Substitutions in a minibinder against a cyanobacterial CheW-like domain

The target was a CheW-like domain-containing protein from Cyanophyceae.

Target sequence: MPLLSPLRLRRLARQEQLRNRQTLITFQLGSYCFGLPVDRARRVFSWAEFQLAQEGGPQLLDTGRLLLGRGIPFQPEGVILLQPGSSEDGLSDQIDNPETGALPIPTQPLLRRLPSSQLQPLPSRYAAQARQRGIVQWIPPVEGQLPLLVFDPHLWPACS

Starting binder sequence: RASARFWAKLIEALARSPDLFIADLIVETFAEYGDDPILRRFVARYREFRAEIDRRRGLSEEELDALSREFFERQLRFARAAR

Modelled complex:
């Protein structure tokens, strides 16, 4: 029984192409642009909102250490509240939950919707070093534009 | 001319926030990118610098940042003069 007409197959292919987009929360840190997939964020605060809302809330992460390997002082303009990773065992609920934390960022975040085909994997010889920073994809530099580095906080090592 | 401005922008970013992992990544992407003599000079100078850094032992993070900043600032001056 044919469930899909040729016209419907073209619509589904078109919808799949449209679904081949990724929405990133982007910001600058130092001289570089970073992007976080929106499904890794629970909420984005302005710095002022975060300060008003904070009371025994999630701990602030060291964004420079995590993304560039060293502390970089900056005045936060926003805070990304990260999605938690999946729980492993019951002890995580008592001590480490939630462990995603809050990521301060130095610029106001911008939402960018990009074709997934623009996001390229890193060259394989750099993949291990990139994973230590959580960097999974990038947009290489092109005329007039600096590179965009896409990161996944779920790849960051657990803090202790 | 457009190439010179592009390279100056990338080199400026590296000078302001030195990061040899990101620099390696950028150079790897462009090392095979045609016959632009300014690009080829930058790649050759960067590879010499990178090899020298790899030969040294005991560099602190601060020393590495200072050497990297000095290198990229020098390359930035050259790239701007070549436009």
């Amino acid at each position: 029984m044919p469930l899909l007409s040729p016209l419907r197959l073209r619509r589904l292919a078109r919808q799949e192409q449209l679904r081949n987009r990724q929405t990133l929360i982007t910001f600058q840190l130092g001289s570089y642009c970073f992007g976080l997939p929106v499904d890794r964020a629970r909420r984005v605060f302005s710095w002022a909102e975060f300060q008003l809302a904070q009371e025994g809330g999630p701990q602030l992460l060291d964004t420079g250490r995590l993304l560039l390997g060293r502390g970089i002082p900056f005045q936060p303009e926003g805070v990304i509240l990260l999605q938690p990773g999946s729980s492993e065992d019951g002890l995580s609920d008592q001590i480490d939950n939630p462990e995603t934390g809050a990521l301060p960022i130095p610029t106001q975040p911008l939402l960018r919707r990009l074709p997934s085909s623009q996001l390229q994997p890193l060259p394989s010889r750099y993949a291990a070093q990139a994973r230590q920073r959580g960097i999974v994809q990038w947009i290489p530099p092109v005329e007039g534009q600096l590179p965009l580095l896409v990161f996944d906080p779920h790849l960051w090592p657990a803090c202790s | 001319r457009a190439s010179a401005r592009f390279w100056a922008k990338l080199i400026e970013a590296l000078a302001r926030s030195p990061d040899l992992f990101i620099a390696d990544l950028i150079v790897e992407t462009f090392a095979e990118y045609g016959d632009d003599p300014i690009l080829r000079r930058f790649v050759a100078r960067y590879r010499e610098f990178r090899a020298e850094i790899d030969r040294r032992r005991g560099l602190s993070e601060e020393e590495l940042d200072a050497l990297s900043r000095e290198f990229f600032e020098r390359q930035l001056r050259f790239a701007r003069a070549a436009r």

All structures and binding effects described here were computed, and none was measured.

1. The first mutant carried L14K, and the predicted verdict was a greatly impaired binder. Leu14, in the binder's first helix, had rested against Tyr32 of the target. With lysine there, the binder could not be placed on the target with confidence. Leucine offers a nonpolar surface to an aromatic ring, whereas lysine ends in a charge that is costly to shield from water, which may explain the loss. The starting design remained the running best.

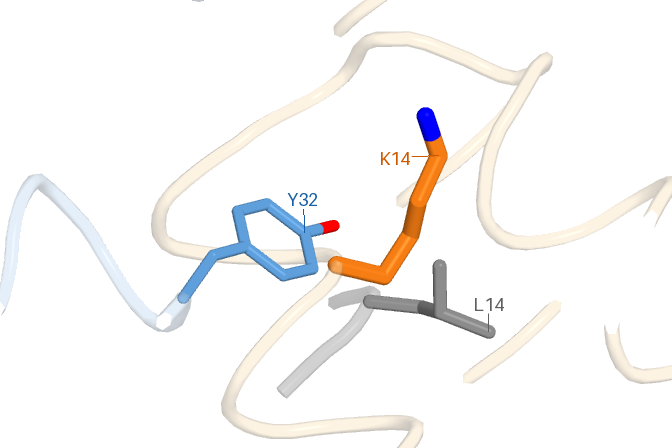
L14K beside target Tyr32, with the mutant laid onto the earlier design's pose, the old side chain in gray, the new one in orange and the target in blue. In every panel, a dashed line is a polar contact in that particular model; the text goes by what most predictions agree on, which may be fewer bonds.

2. Engineered into the running best, E28D was predicted to tighten binding. Glu28, in the binder's second helix, had formed a salt bridge with target Arg125 and leaned on target Tyr126. Asp28 kept both interactions, lay against Arg125 and added a hydrogen bond to Tyr126. Aspartate carries the same charge on a side chain one carbon shorter, which apparently positioned the carboxylate to serve both partners. This mutant became the running best.

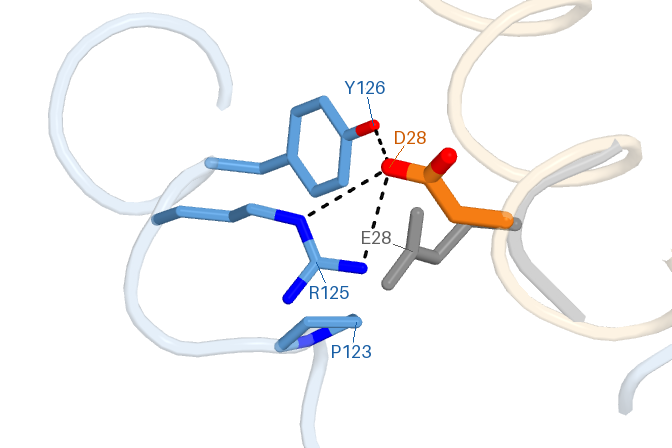
E28D with target Pro123, Arg125 and Tyr126.

3. The pair D19E/L25V rendered the modelled binder much less sticky toward the target. In the loop after the binder's first helix, Glu19 retained the salt bridge to target Arg133 but lost the contact that Asp19 had made with target Tyr32. In the second helix, Val25 still met target Pro123, Tyr126 and Trp138, but fell short of Leu122, which leucine had reached. Binder Leu10 also left target Leu146, and binder Ser17 lost a hydrogen bond to target Ser31. A longer acid and a shorter hydrophobic residue may each have fitted poorly, but their effects could not be separated. Neither was kept.

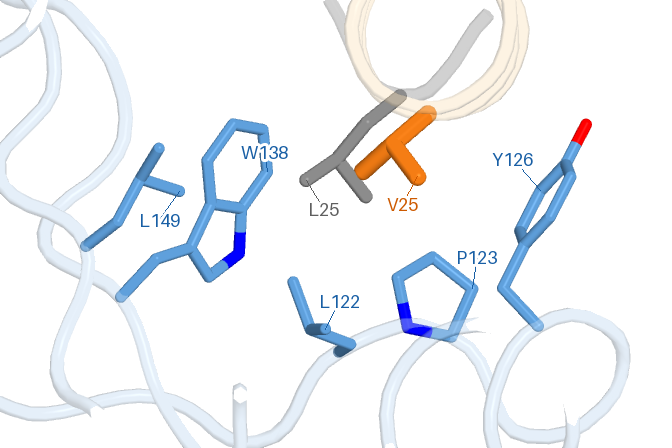
L25V with target Leu122, Pro123, Tyr126, Trp138 and Leu149.

4. The combination F21M/L25V/F30Y was computed to be affinity-reducing. All three positions lay in the binder's second helix. Phe21 had touched target Tyr126, Gln129, Ala130 and Arg133, and methionine gave up the contact with Tyr126. Val25 again missed target Leu122, and binder Leu10 again parted from target Leu146. Tyr30 lay against target Pro141, as Phe30 had, and added a hydrogen bond to its backbone. That bond may have been too little to offset the thinner nonpolar packing, although no substitution was tested alone. The running best was unchanged.

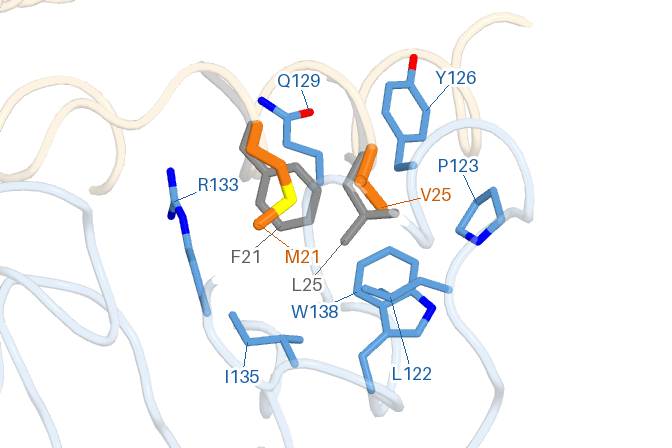
F21M and L25V with target Leu122, Pro123, Tyr126, Gln129, Arg133, Ile135 and Trp138.

5. In the presence of K9L, predicted binding appeared essentially unaffected. In the running best, Lys9 of the first helix only grazed target Gly144 and Leu146, and leucine did the same. Binder Leu10 lost its contact with target Leu146, and binder Leu14 its contact with target Tyr32, without evident cost. Position 9 seemed too peripheral for either a charge or a hydrophobic group to matter much. The substitution was not carried forward.

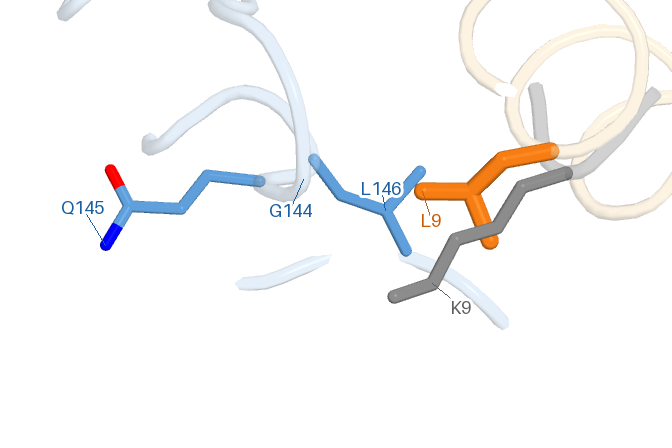
K9L with target Gly144, Gln145 and Leu146.

6. Under S17E/F21G/F30A, the interface was expected to become much weaker. Ser17, in the binder's loop, had nestled against target Gly30, Ser31 and Tyr32, hydrogen bonding to the last two. Binder Phe21 had covered the target helix from Tyr126 to Arg133, and binder Phe30 had met target Pro141. The mutant gave no reliable model of the complex. It put a larger, charged residue into a close polar fit and removed two aromatic rings, and any of these changes could have been responsible. All were discarded.

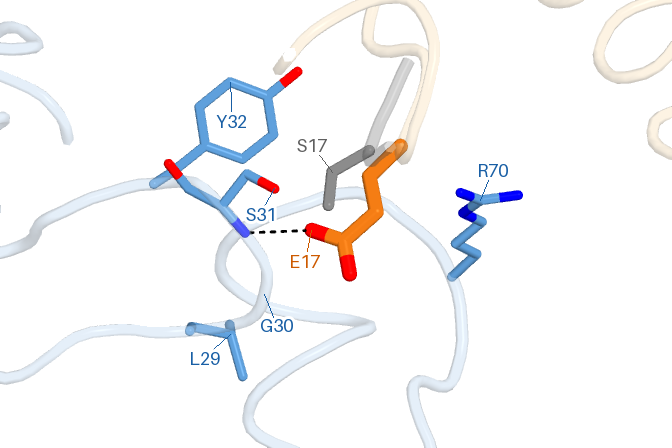
S17E with target Leu29, Gly30, Ser31, Tyr32 and Arg70.

7. For A13Q/F78I, the predicted verdict was an improved binder. Ala13, in the first helix, had hydrogen bonded to target Ser31 through its own backbone. Gln13 preserved that bond, added one to the backbone of Ser31 and settled against Ser31 and Tyr32. Position 78, in the fourth helix, made no lasting target contact with either side chain. Elsewhere, binder Ser3 gained hydrogen bonds to target Glu143 and binder Phe6 reached target Gln145, while binder Asp28 lay less closely against target Arg125. Glutamine's length and polar amide offered a plausible explanation, but an indirect effect of Ile78 could not be excluded. Both substitutions entered the running best.

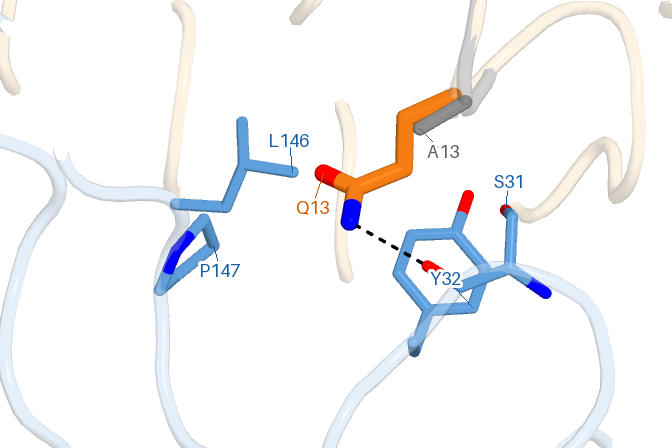
A13Q with target Ser31, Tyr32, Leu146 and Pro147.

8. Introduced into the new running best, R16E left predicted binding about the same. Arg16, at the end of the binder's first helix, had touched target Ser31, and Glu16 did likewise. Neither formed a salt bridge with the target, which probably explained why reversing the charge mattered so little. The running best retained arginine.

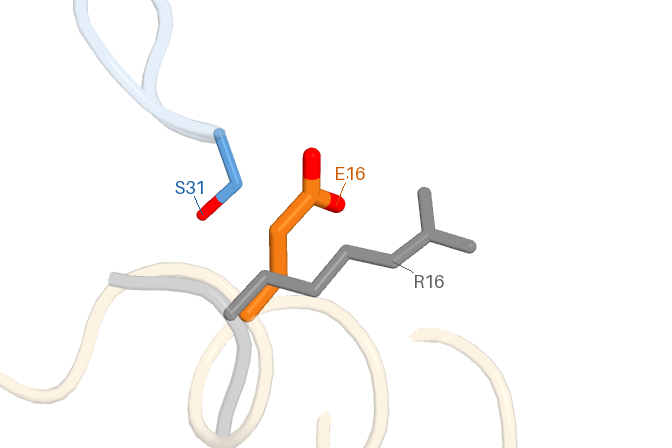
R16E beside target Ser31.

9. F6D made the binder far less sticky toward the target in the prediction. Phe6, in the first helix, had spread across the target loop from Pro141 to Gln145, whereas Asp6 touched only Gly144. The hydrogen bonds from binder Ser3 to target Glu143 disappeared, as did one from binder Ser17 to target Ser31. Aspartate lacks the broad face of the ring, and its charge may also have been unwelcome near Glu143. The mutant was set aside.

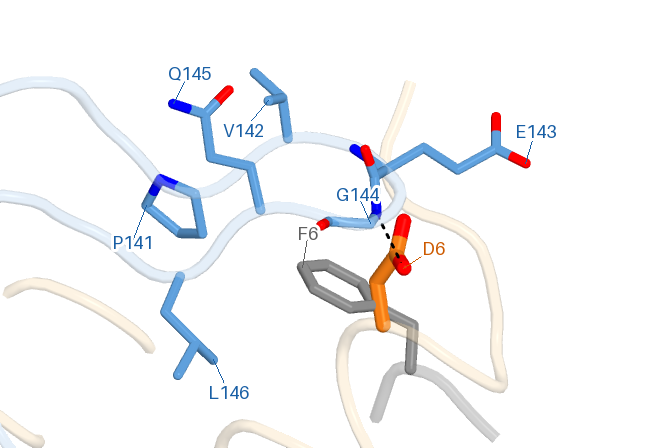
F6D with the target loop from Pro141 to Leu146.

10. F6L was computed to be strongly affinity-reducing. Leu6 held on to target Pro141 and Val142 but lost Glu143, Gly144 and Gln145. Binder Ala2 gained a contact with Glu143, yet binder Ser3 lost its hydrogen bonds there, and binder Asp65 no longer pressed against target Arg70. Since leucine is uncharged and hydrophobic, charge alone was unlikely to account for the previous result. Together, the two mutants suggested that this loop needed a large, flat side chain. Phe6 stayed.

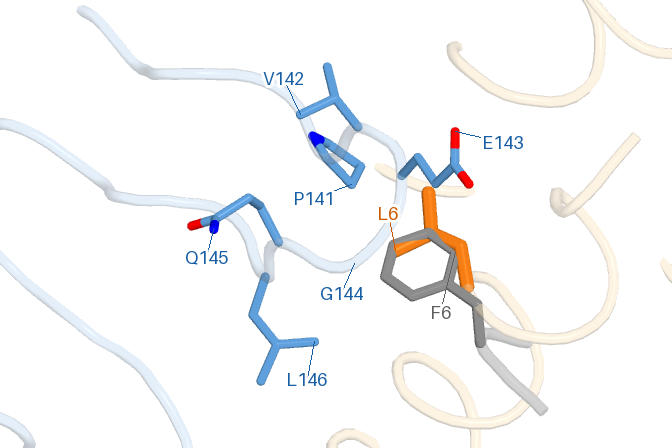
F6L with the target loop from Pro141 to Leu146.

11. With R1L/F6I/I22V present, modelled binding appeared greatly diminished. Arg1, at the binder's N terminus, had only brushed target Glu143. Binder Phe6 had covered the loop containing that residue, and Ile22, in the second helix, had sat against target Tyr32 and Leu149. No trustworthy bound arrangement emerged for the mutant. Loss of the ring at position 6 was a likely contributor, given the preceding results, and the smaller valine may have left a gap at position 22. None of these substitutions was adopted.

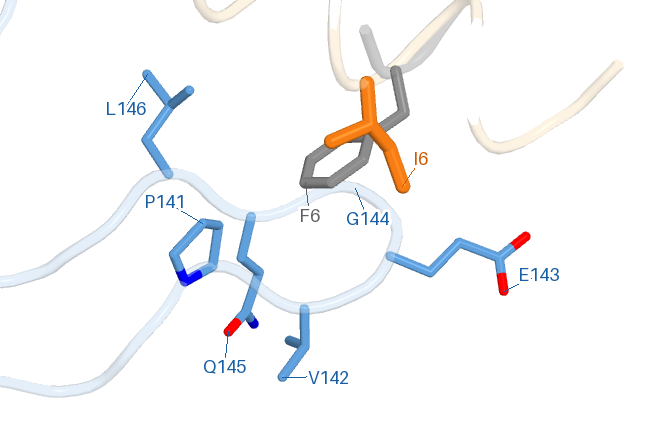
F6I with the target loop from Pro141 to Leu146.

12. Under I22N/F30V/E61P, the predicted interface became far weaker. Binder Ile22 and Phe30 had supplied nonpolar contacts, the former to target Tyr32 and Leu149 and the latter to target Pro141. Glu61, in the binder's fourth helix, had formed a salt bridge with target Arg65. The mutant's position on the target was too uncertain for new contacts to be assigned. Asparagine brought a polar amide to a hydrophobic patch, valine shortened the reach of position 30, and proline removed a charge and could have distorted the helix. Their individual costs remained unknown, and the running best stood.

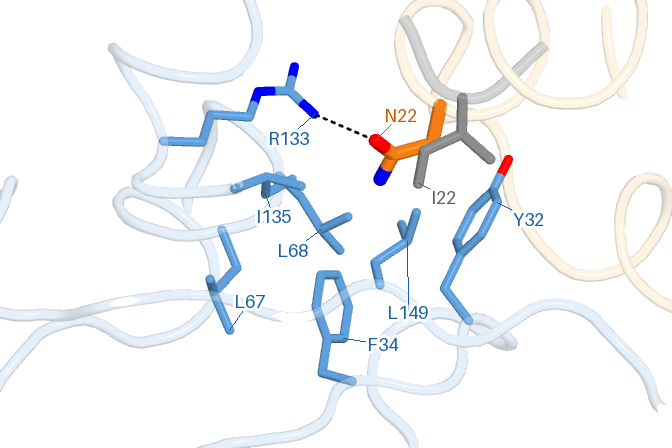
I22N with target Tyr32, Phe34, Leu67, Leu68, Arg133, Ile135 and Leu149.

13. For L14G/R16N/D65M, the computed verdict was a severely impaired binder. In the first helix, Gly14 and Asn16 no longer held the contacts that Leu14 and Arg16 had made with target Tyr32 and Ser31, respectively. In the fourth helix, Met65 still touched target Arg70 but could not reproduce the salt bridge of Asp65. Binder Phe6 and Lys9 gained contact with target Leu146, and binder Ile26 with target Pro147, while Phe6 left target Val142 and binder Ser3 lost its bonds to target Glu143. Glycine, which can destabilize a helix, and the missing charge pair were both plausible causes. The mutant was not retained.

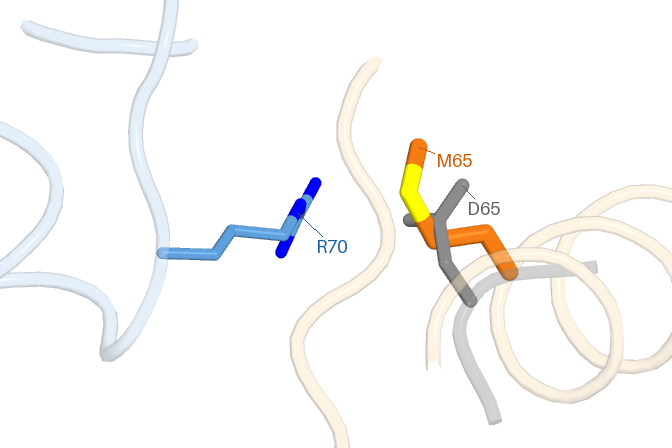
D65M beside target Arg70.

14. Engineered into the running best, R16E/S17T/T29H was predicted to strengthen binding. Binder Glu16 touched target Ser31 as arginine had. Thr17 kept a hydroxyl in the binder's loop and preserved serine's contacts with target Gly30, Ser31 and Tyr32, including the hydrogen bonds. In the second helix, Thr29 had scarcely reached target Trp138, whereas His29 lay against Trp138, Pro140 and Pro141 and hydrogen bonded to the backbone of Pro141. Binder Asp28 lost its packing against target Tyr126 but kept the hydrogen bond. Because R16E alone had been neutral and Thr17 added no contact, the histidine ring was the likeliest source of the gain, though it was never tested separately. All three substitutions were carried forward.

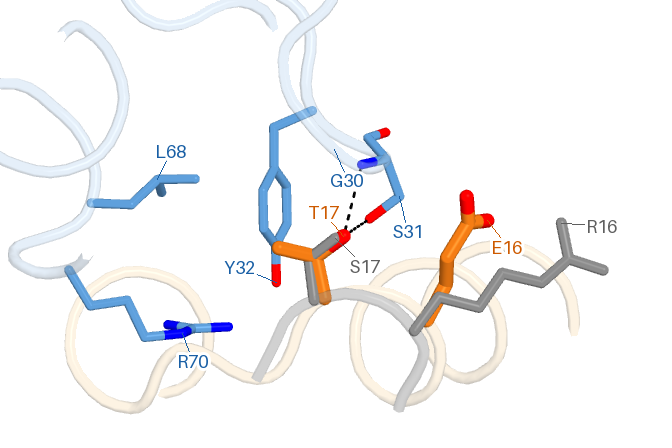
S17T and R16E with target Gly30, Ser31, Tyr32, Leu68 and Arg70.

15. A8E left the binder, by prediction, about as sticky toward the target as before. Neither alanine nor glutamate at this position in the first helix made a persistent target contact, so the added charge presumably faced solvent. Binder Leu14 lost its contact with target Tyr32 without apparent penalty. The substitution was not kept.

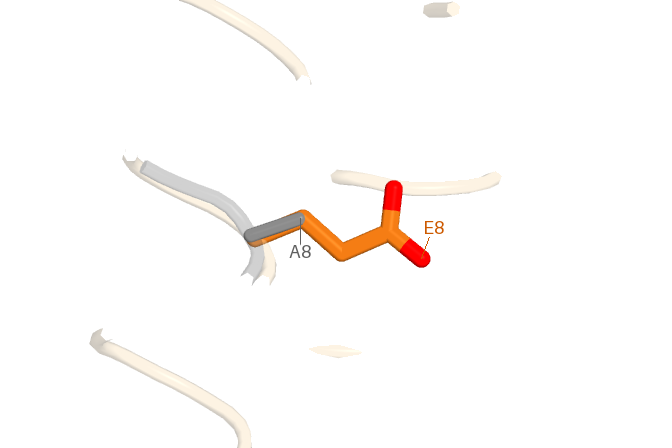
A8E, with no target residue close enough to be drawn.

The best design overall was mutant 14, which carried A13Q/R16E/S17T/E28D/T29H/F78I relative to the start. It was predicted to bind far better than the starting design, and its interface was modelled with confidence.

Final binder sequence: RASARFWAKLIEQLAETPDLFIADLIVDHFAEYGDDPILRRFVARYREFRAEIDRRRGLSEEELDALSREFFERQLRIARAAR

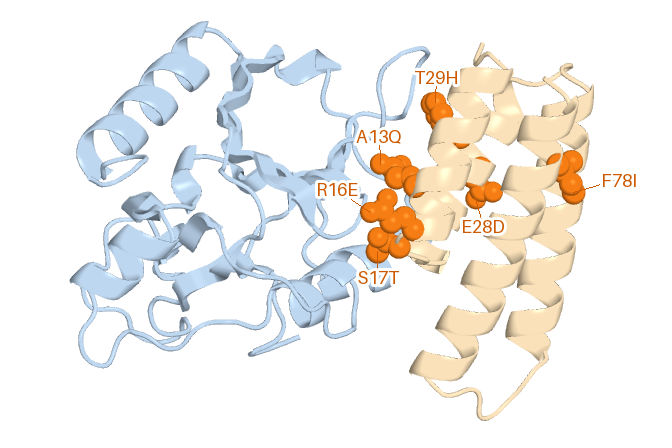
The final complex, with the target in pale blue, the binder in pale orange and the side chains that differ from the start as orange spheres.

The predictions favored a binder with the broad aromatic ring of Phe6 across the target's Pro141 to Leu146 loop and the nonpolar Leu14 beside target Tyr32. Binder Phe21, Ile22, Leu25 and Phe30 supplied further hydrophobic cover for target Tyr126, Leu149, Trp138 and Pro141, although these positions were varied only in combinations. Among polar residues, the predictions favored the short acid Asp28 at target Arg125 and Tyr126. They also supported, less directly, Gln13 and a small hydroxyl residue at position 17 against target Ser31 and Tyr32, and His29 against target Trp138 and Pro141. Binder Asp19, Glu61 and Asp65 paired with target Arg133, Arg65 and Arg70, respectively, while binder positions 8, 9 and 16 each tolerated a change of charge. The predictions argued against replacing Phe6 with a smaller residue, placing lysine at position 14, and making combined changes that shrank the hydrophobic side chains of the second helix or made them polar.